Researcher: A methionine on one of the target's helices sits amid a cluster of binder side chains. The target is a JAB domain-containing protein from Sphingomonadaceae, possibly just one domain of it.

The target sequence is MTDFFEMPERWVLPDFIWKQSLEDMALDGAKGCEGVALWLGRHHEGAAVISACVLLRGPGVVKRPNHLSISAGLMNQVTMAALELDLILIGQVHSHSPLASTDLSYPDRYLGITERGYLSLVAPDFAQNPATRLAHCGVHVHEGAAGWRRMAAAEISSRFELPDLTPHAPLVIGGPA

The starting minibinder, 76 residues long, is MKVSENQVEFVYRIGKYKLHVYIPKEFSEDEEILSFLENVVKKANKKKSAEKARIAIKPYFEQMGLYPVDVEVEAE

Co-folded model of the target and the binder:
């Protein structure tokens, strides 16, 4: 029927966006809290191409040692920004404490975003290691009715590209940078 | 014919496509939800991108706790 995108064959995550995500989550991690970044992009020739990192601020995001939530109002702001830029939500990364696994928790699996092809990454160690690579993370893709699936290391290496592109600033939404 | 006993259907036009949104009946008169949908449709119509509207809607509804959420795009 439509120009519906199918499950991406691969993801393009510019290295600077990965670094922006880790750096922001590390600020929260220094306070002993989970952090989060969202990724906007477009589909192009079978790939999901990430082009913007969203950093969340203000009362609409709750960041605690074992809890992370985004209010509907803040998600509304993210949605409006994405549509204004002609982009879509491709995925996200959030961090877990050194004491937790990098698997998705029950709330992550059932109370979060469940769009087919959506990425949800879990970075270890409160994102305190700036050299963290994707293979160190729980990398999960939503498969629609089949739910979330964690990718094996070989799949991560074959399906992700992290090109070294010219950086641009992240989008800061919900409060001051 | 998509409307169940427990859901209400809203239909919006985006370019040459129809966007069908199915909301649980108890939330169908929520002004915040209806305003959100109108704003999505308005912005998506600038680019005539029904698929981007479909993708944009589900995250908001999921953060509102509206499960299950069904959104479909139909070509005219």

How do they meet?

Modeller: That methionine is Met80. The binder's first helix covers it and Leu83, while the second reaches from target Ala72 to the loop around Ile113. All structures and binding effects here come from computation, not experiment.

Researcher: What does changing binder phenylalanine 36 to leucine do, in the first helix?

Modeller: It is predicted to be strongly deleterious. Phe36 rests on target Asn76, Thr79 and Met80, whereas the leucine candidate has no reliable placement. A smaller side chain probably cannot cover that surface.

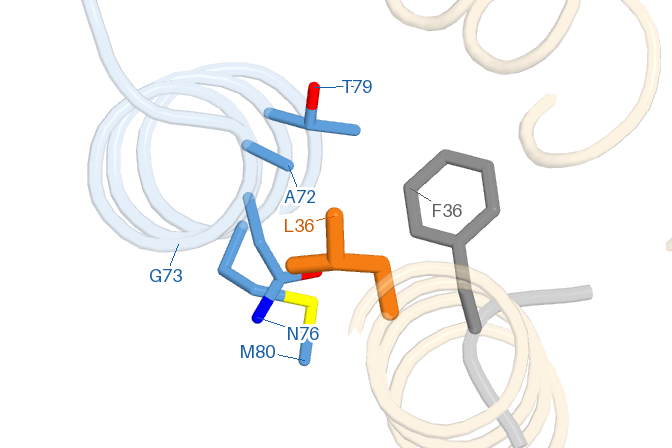
Phenylalanine 36 to leucine near Asn76, Thr79 and Met80, with the old side chain gray, the new one orange and target residues blue. Throughout, dashed lines are the polar contacts of just the one model drawn; only those that persist from model to model count as bonds in the text.

Researcher: And phenylalanine 36 to isoleucine?

Modeller: Again the prediction is strongly deleterious, with no trustworthy binding arrangement. Both replacements are hydrophobic, which suggests that the ring's size and flat shape matter.

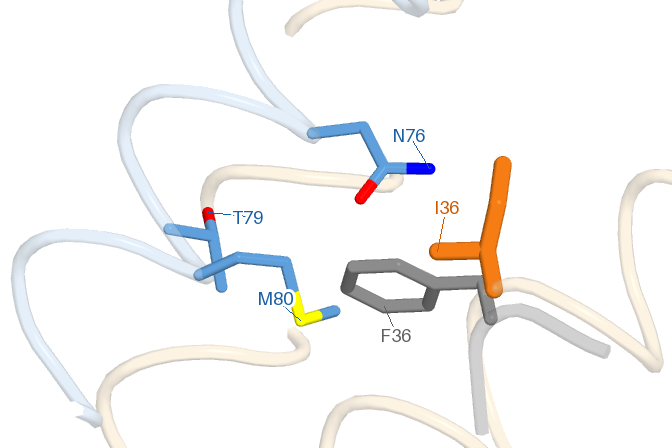
Phenylalanine 36 to isoleucine, laid onto the earlier design's pose beside Asn76, Thr79 and Met80.

Researcher: What about tyrosine 60 to methionine, in the second helix?

Modeller: That is predicted to be highly deleterious. Tyr60 lies against target Ala72 and Asn76, and with methionine the docking becomes uncertain. A flexible chain may be a poor substitute for a rigid ring.

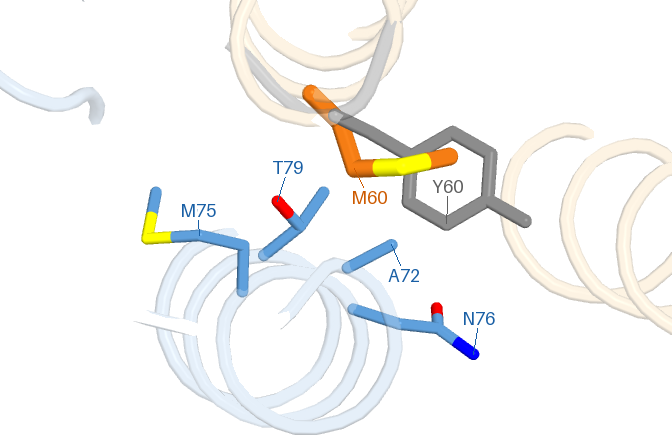
Tyrosine 60 to methionine near Ala72, Met75, Asn76 and Thr79.

Researcher: Suppose phenylalanine 36 to asparagine comes with glutamate 51 to tryptophan.

Modeller: The pair is predicted to be severely deleterious. The original residues touch the Met80 patch and target Phe4 respectively, but this candidate cannot be placed with confidence. Losing Phe36 could be explanation enough, so the tryptophan's effect is unknown.

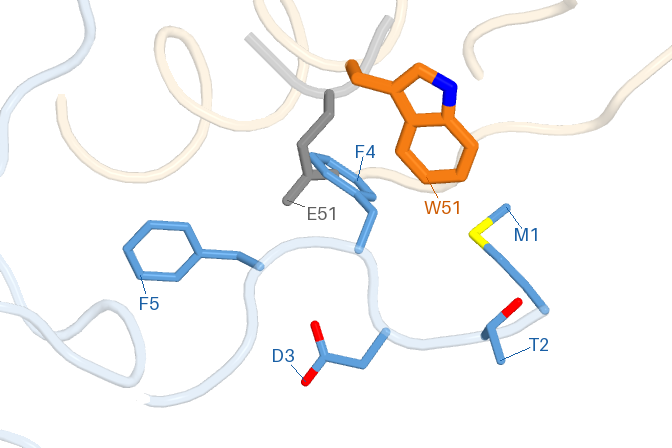
Glutamate 51 to tryptophan beside target residues Met1 through Phe5.

Researcher: How does valine 40 to methionine fare?

Modeller: A large deleterious effect is predicted. Val40 nestles against target Leu83, and the longer side chain leaves no dependable pose, perhaps because it crowds a close fit.

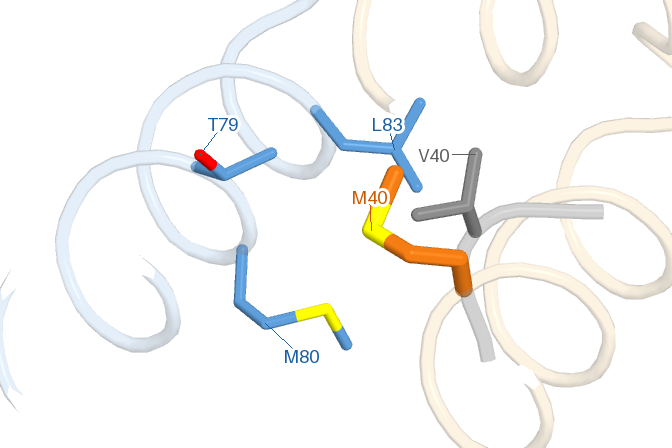
Valine 40 to methionine near Thr79, Met80 and Leu83.

Researcher: And tyrosine 60 to aspartate?

Modeller: It too is predicted to be strongly deleterious, and its docking is unresolved. Aspartate removes the ring from Ala72 and Asn76 and brings a charge that would probably be costly to bury.

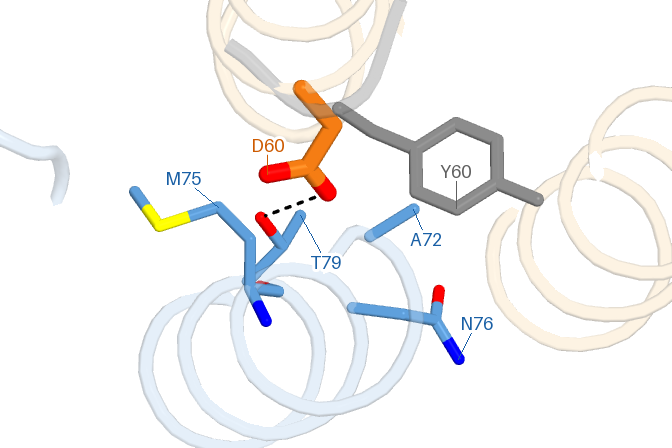
Tyrosine 60 to aspartate near Ala72, Met75, Asn76 and Thr79.

Researcher: What happens with methionine 64 to glutamine, further along that helix?

Modeller: This is predicted to be beneficial, and the candidate becomes the reference. Glutamine keeps methionine's contact with target Ala72, while binder Tyr60 gains one with Met75. A polar amide may suit this edge of the site, where it could reach backbone groups.

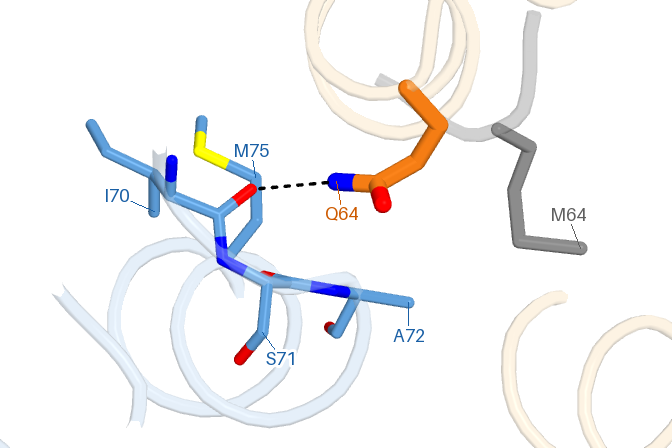
Methionine 64 to glutamine near Ile70, Ser71, Ala72 and Met75.

Researcher: What of glutamate 32 to leucine together with alanine 56 to phenylalanine?

Modeller: Against the new reference, they are predicted to be strongly deleterious. Glu32 only grazes target Gly73, while Ala56 sits against Leu83. No credible complex emerges. Crowding by the ring is plausible, but this candidate cannot separate the substitutions.

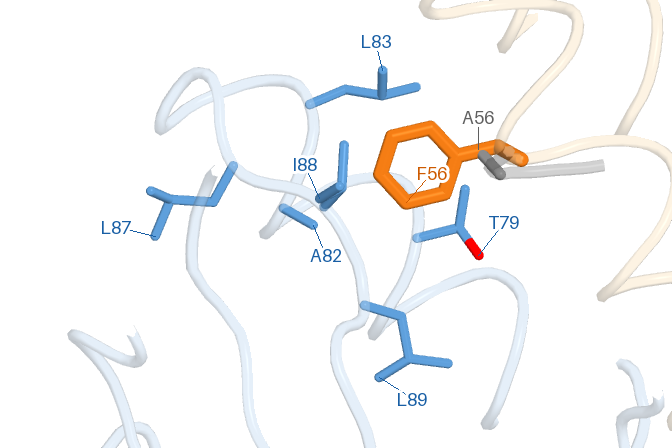
Alanine 56 to phenylalanine near Thr79, Leu83, Ile88 and Leu89.

Researcher: How about glycine 15 to aspartate, in a loop, plus proline 59 to glutamine?

Modeller: The combination is predicted to be beneficial, and both enter the reference. Position 15 makes no lasting target contact either way. Gln59 keeps proline's packing on target Leu89 and Ile113 and adds a hydrogen bond to the Leu89 backbone. Binder Lys47 gains a bond to the Glu84 backbone, while Tyr67 lets go of Leu111. The glutamine's bond, or removing proline from a helix, could explain the gain, though neither substitution is assessed alone.

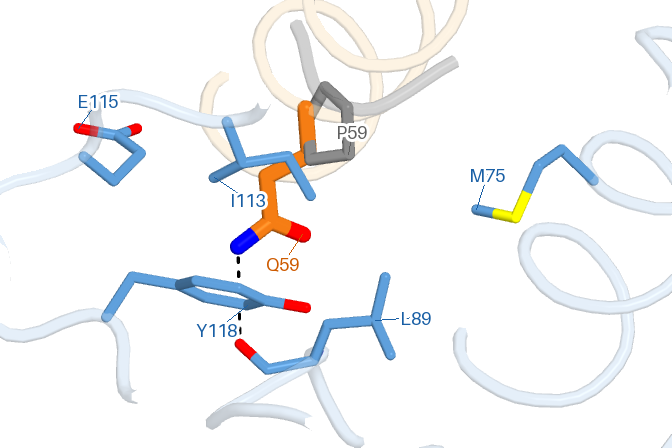
Proline 59 to glutamine near Leu89, Ile113, Glu115 and Tyr118.

Researcher: Does valine 73 to isoleucine, in the third strand, matter?

Modeller: It is predicted to be neutral, so the reference stands. Valine only brushes target Met1, and isoleucine has no consistent partner. Binder Gln59 picks up a hydrogen bond to Glu115 without evident benefit.

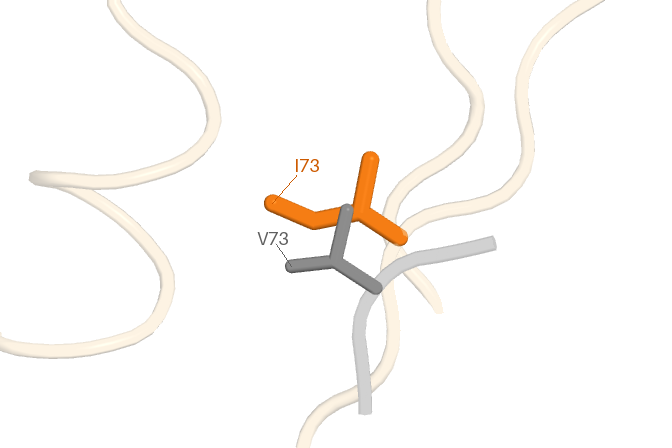
Valine 73 to isoleucine, with no target residue close enough to draw.

Researcher: And asparagine 39 to valine?

Modeller: The prediction is sharply deleterious. Both residues touch target Met80, but binder Gln63 loses Ile113, and Gln64 loses a hydrogen bond to the Ile70 backbone. Branched valine may shift the helix, although the local contacts do not explain the drop.

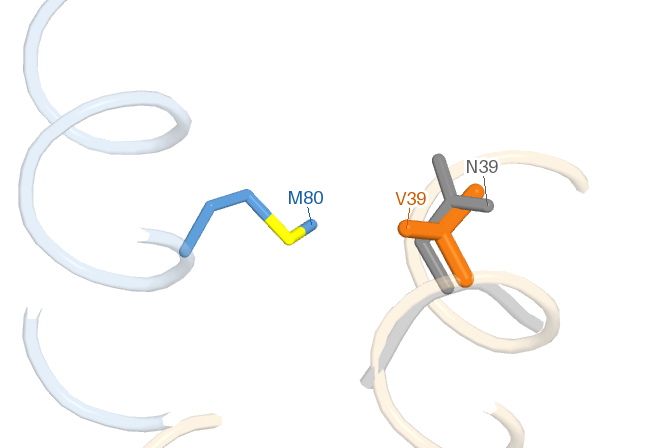
Asparagine 39 to valine beside Met80.

Researcher: What follows from glutamate 62 to valine?

Modeller: A strongly deleterious result is predicted. Glu62 packs on target Ile113 and Thr114 and hydrogen-bonds to the threonine's backbone and side chain. Valine keeps the packing and reaches Glu115, but cannot form those bonds, which is the likely cost. Other contacts rearrange too, with binder Tyr67 losing its bond to Gly112.

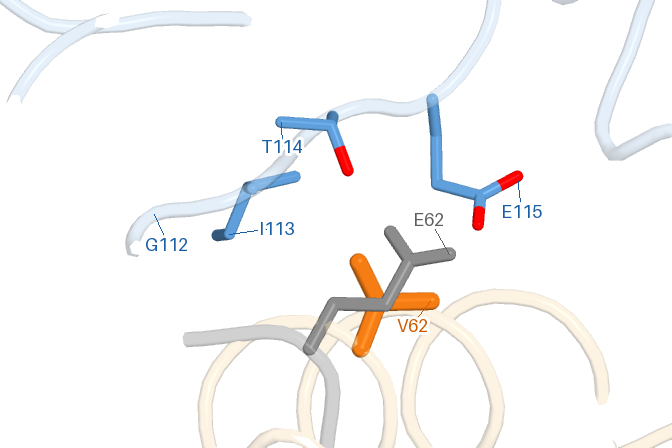
Glutamate 62 to valine beside Gly112, Ile113, Thr114 and Glu115.

Researcher: What about alanine 56 to phenylalanine by itself?

Modeller: Alone, it is also predicted to be strongly deleterious. Alanine touches target Leu83, and the ring adds Thr79, Ala82, Leu87 and Ile88. Yet binder Lys47, Lys52 and Ile55 lose contact with Asp86, Leu87 and Ile88 respectively. The ring seems to act as a wedge, displacing its neighbours.

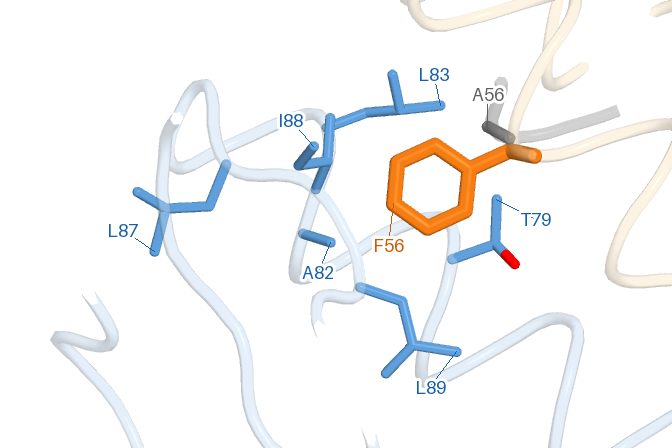
Alanine 56 to phenylalanine among Thr79, Ala82, Leu83, Leu87 and Ile88.

Researcher: And proline 68 to leucine, in a loop?

Modeller: That is predicted to be beneficial and joins the reference. Neither residue steadily touches the target. Binder Glu62 even loses its bond to the Thr114 side chain, Gln63 its contact with Ile113, and Gln64 its bond to Ile70. The contacts leave this gain unexplained.

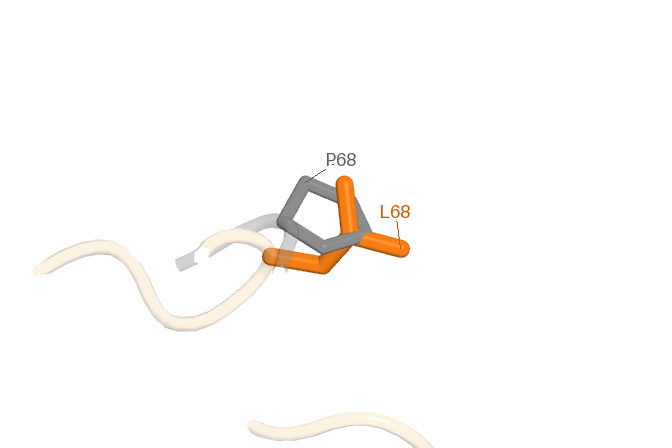
Proline 68 to leucine, with no target residue close enough to draw.

Researcher: How does tyrosine 60 to valine compare?

Modeller: It is predicted to be heavily deleterious. Tyrosine spans target Ala72, Met75 and Asn76, whereas valine reaches only Thr79. Binder Phe36 also loses Thr79, and Gln64 loses a bond to the Ala72 backbone. As with methionine and aspartate, the missing ring seems the common cause.

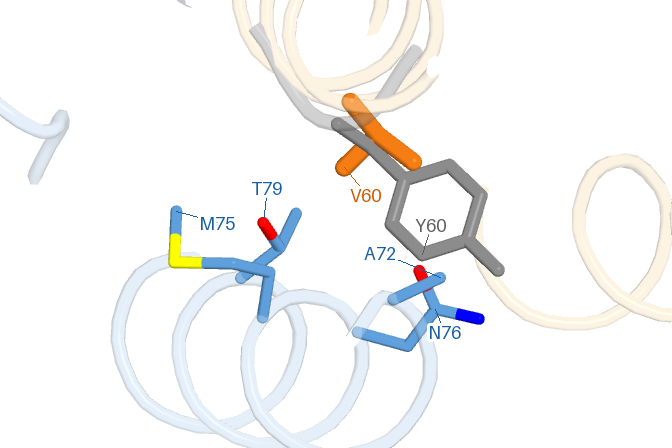
Tyrosine 60 to valine near Ala72, Met75, Asn76 and Thr79.

Researcher: What does glutamate 62 to aspartate do?

Modeller: Its predicted effect is neutral, leaving the reference unchanged. Aspartate preserves both the packing on target Ile113 and the bond to the Thr114 backbone. Given valine's result, a hydrogen-bond acceptor appears to matter more than length.

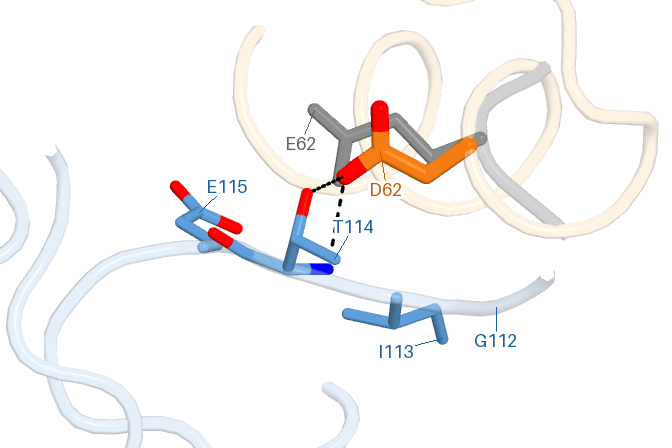
Glutamate 62 to aspartate beside Gly112, Ile113, Thr114 and Glu115.

Researcher: And glutamate 62 to aspartate with alanine 75 to proline, in the third strand?

Modeller: Together they are predicted to be neutral, and neither is kept. Asp62 holds the same contacts and adds a bond to the target's Thr114 side chain, to no apparent advantage. Binder position 75 has no stable target contact before or after.

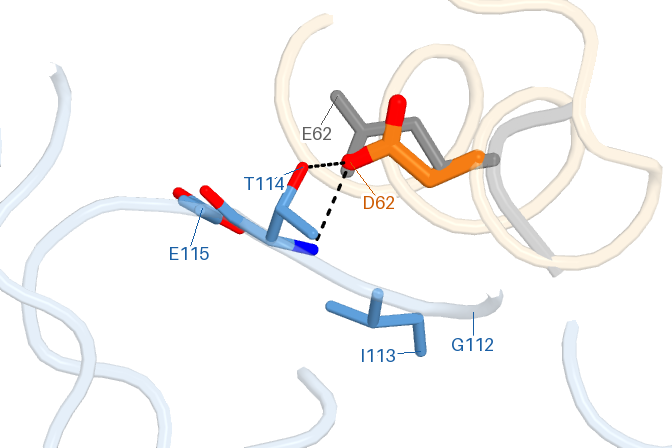
Glutamate 62 to aspartate, from the paired candidate, near Ile113, Thr114 and Glu115.

Researcher: Which design is best overall?

Modeller: The one carrying glycine 15 to aspartate, proline 59 to glutamine, methionine 64 to glutamine and proline 68 to leucine. It is predicted to bind far better than the start, with a confidently modelled interface.

Its sequence is MKVSENQVEFVYRIDKYKLHVYIPKEFSEDEEILSFLENVVKKANKKKSAEKARIAIKQYFEQQGLYLVDVEVEAE

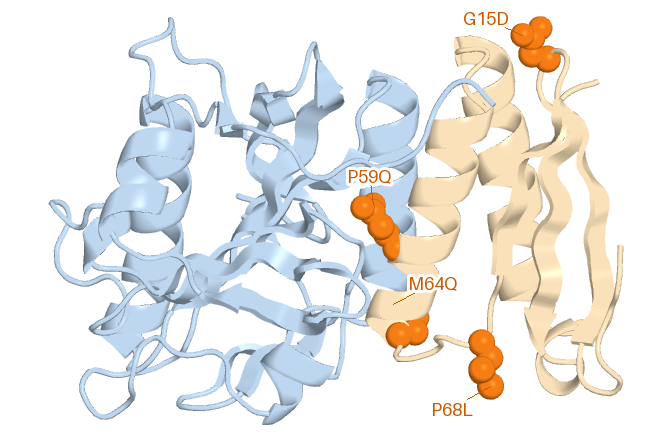
The final complex, with the target pale blue, the binder pale orange and side chains that differ from the start as orange spheres.

Researcher: So what does this target want from a binder?

Modeller: The predictions favor aromatic rings against the target's helix: binder Phe36 over Asn76, Thr79 and Met80, and Tyr60 over Ala72, Met75 and Asn76. They favor compact Val40 and Ala56 against Leu83, and asparagine over valine at position 39.

Around that core they favor polar side chains that reach the target's backbone: glutamate or aspartate at 62 for Thr114, Gln64 for Ala72, and probably Gln59 for Leu89. Binder Lys43 and Lys52 form modelled salt bridges with Glu84 and Asp86, though no candidate tests them. Leucine is favored over proline at 68, for unclear reasons.

The predictions argue against replacing either ring with a smaller side chain, adding bulk beside Leu83, or trading the acceptor at 62 for nonpolar packing.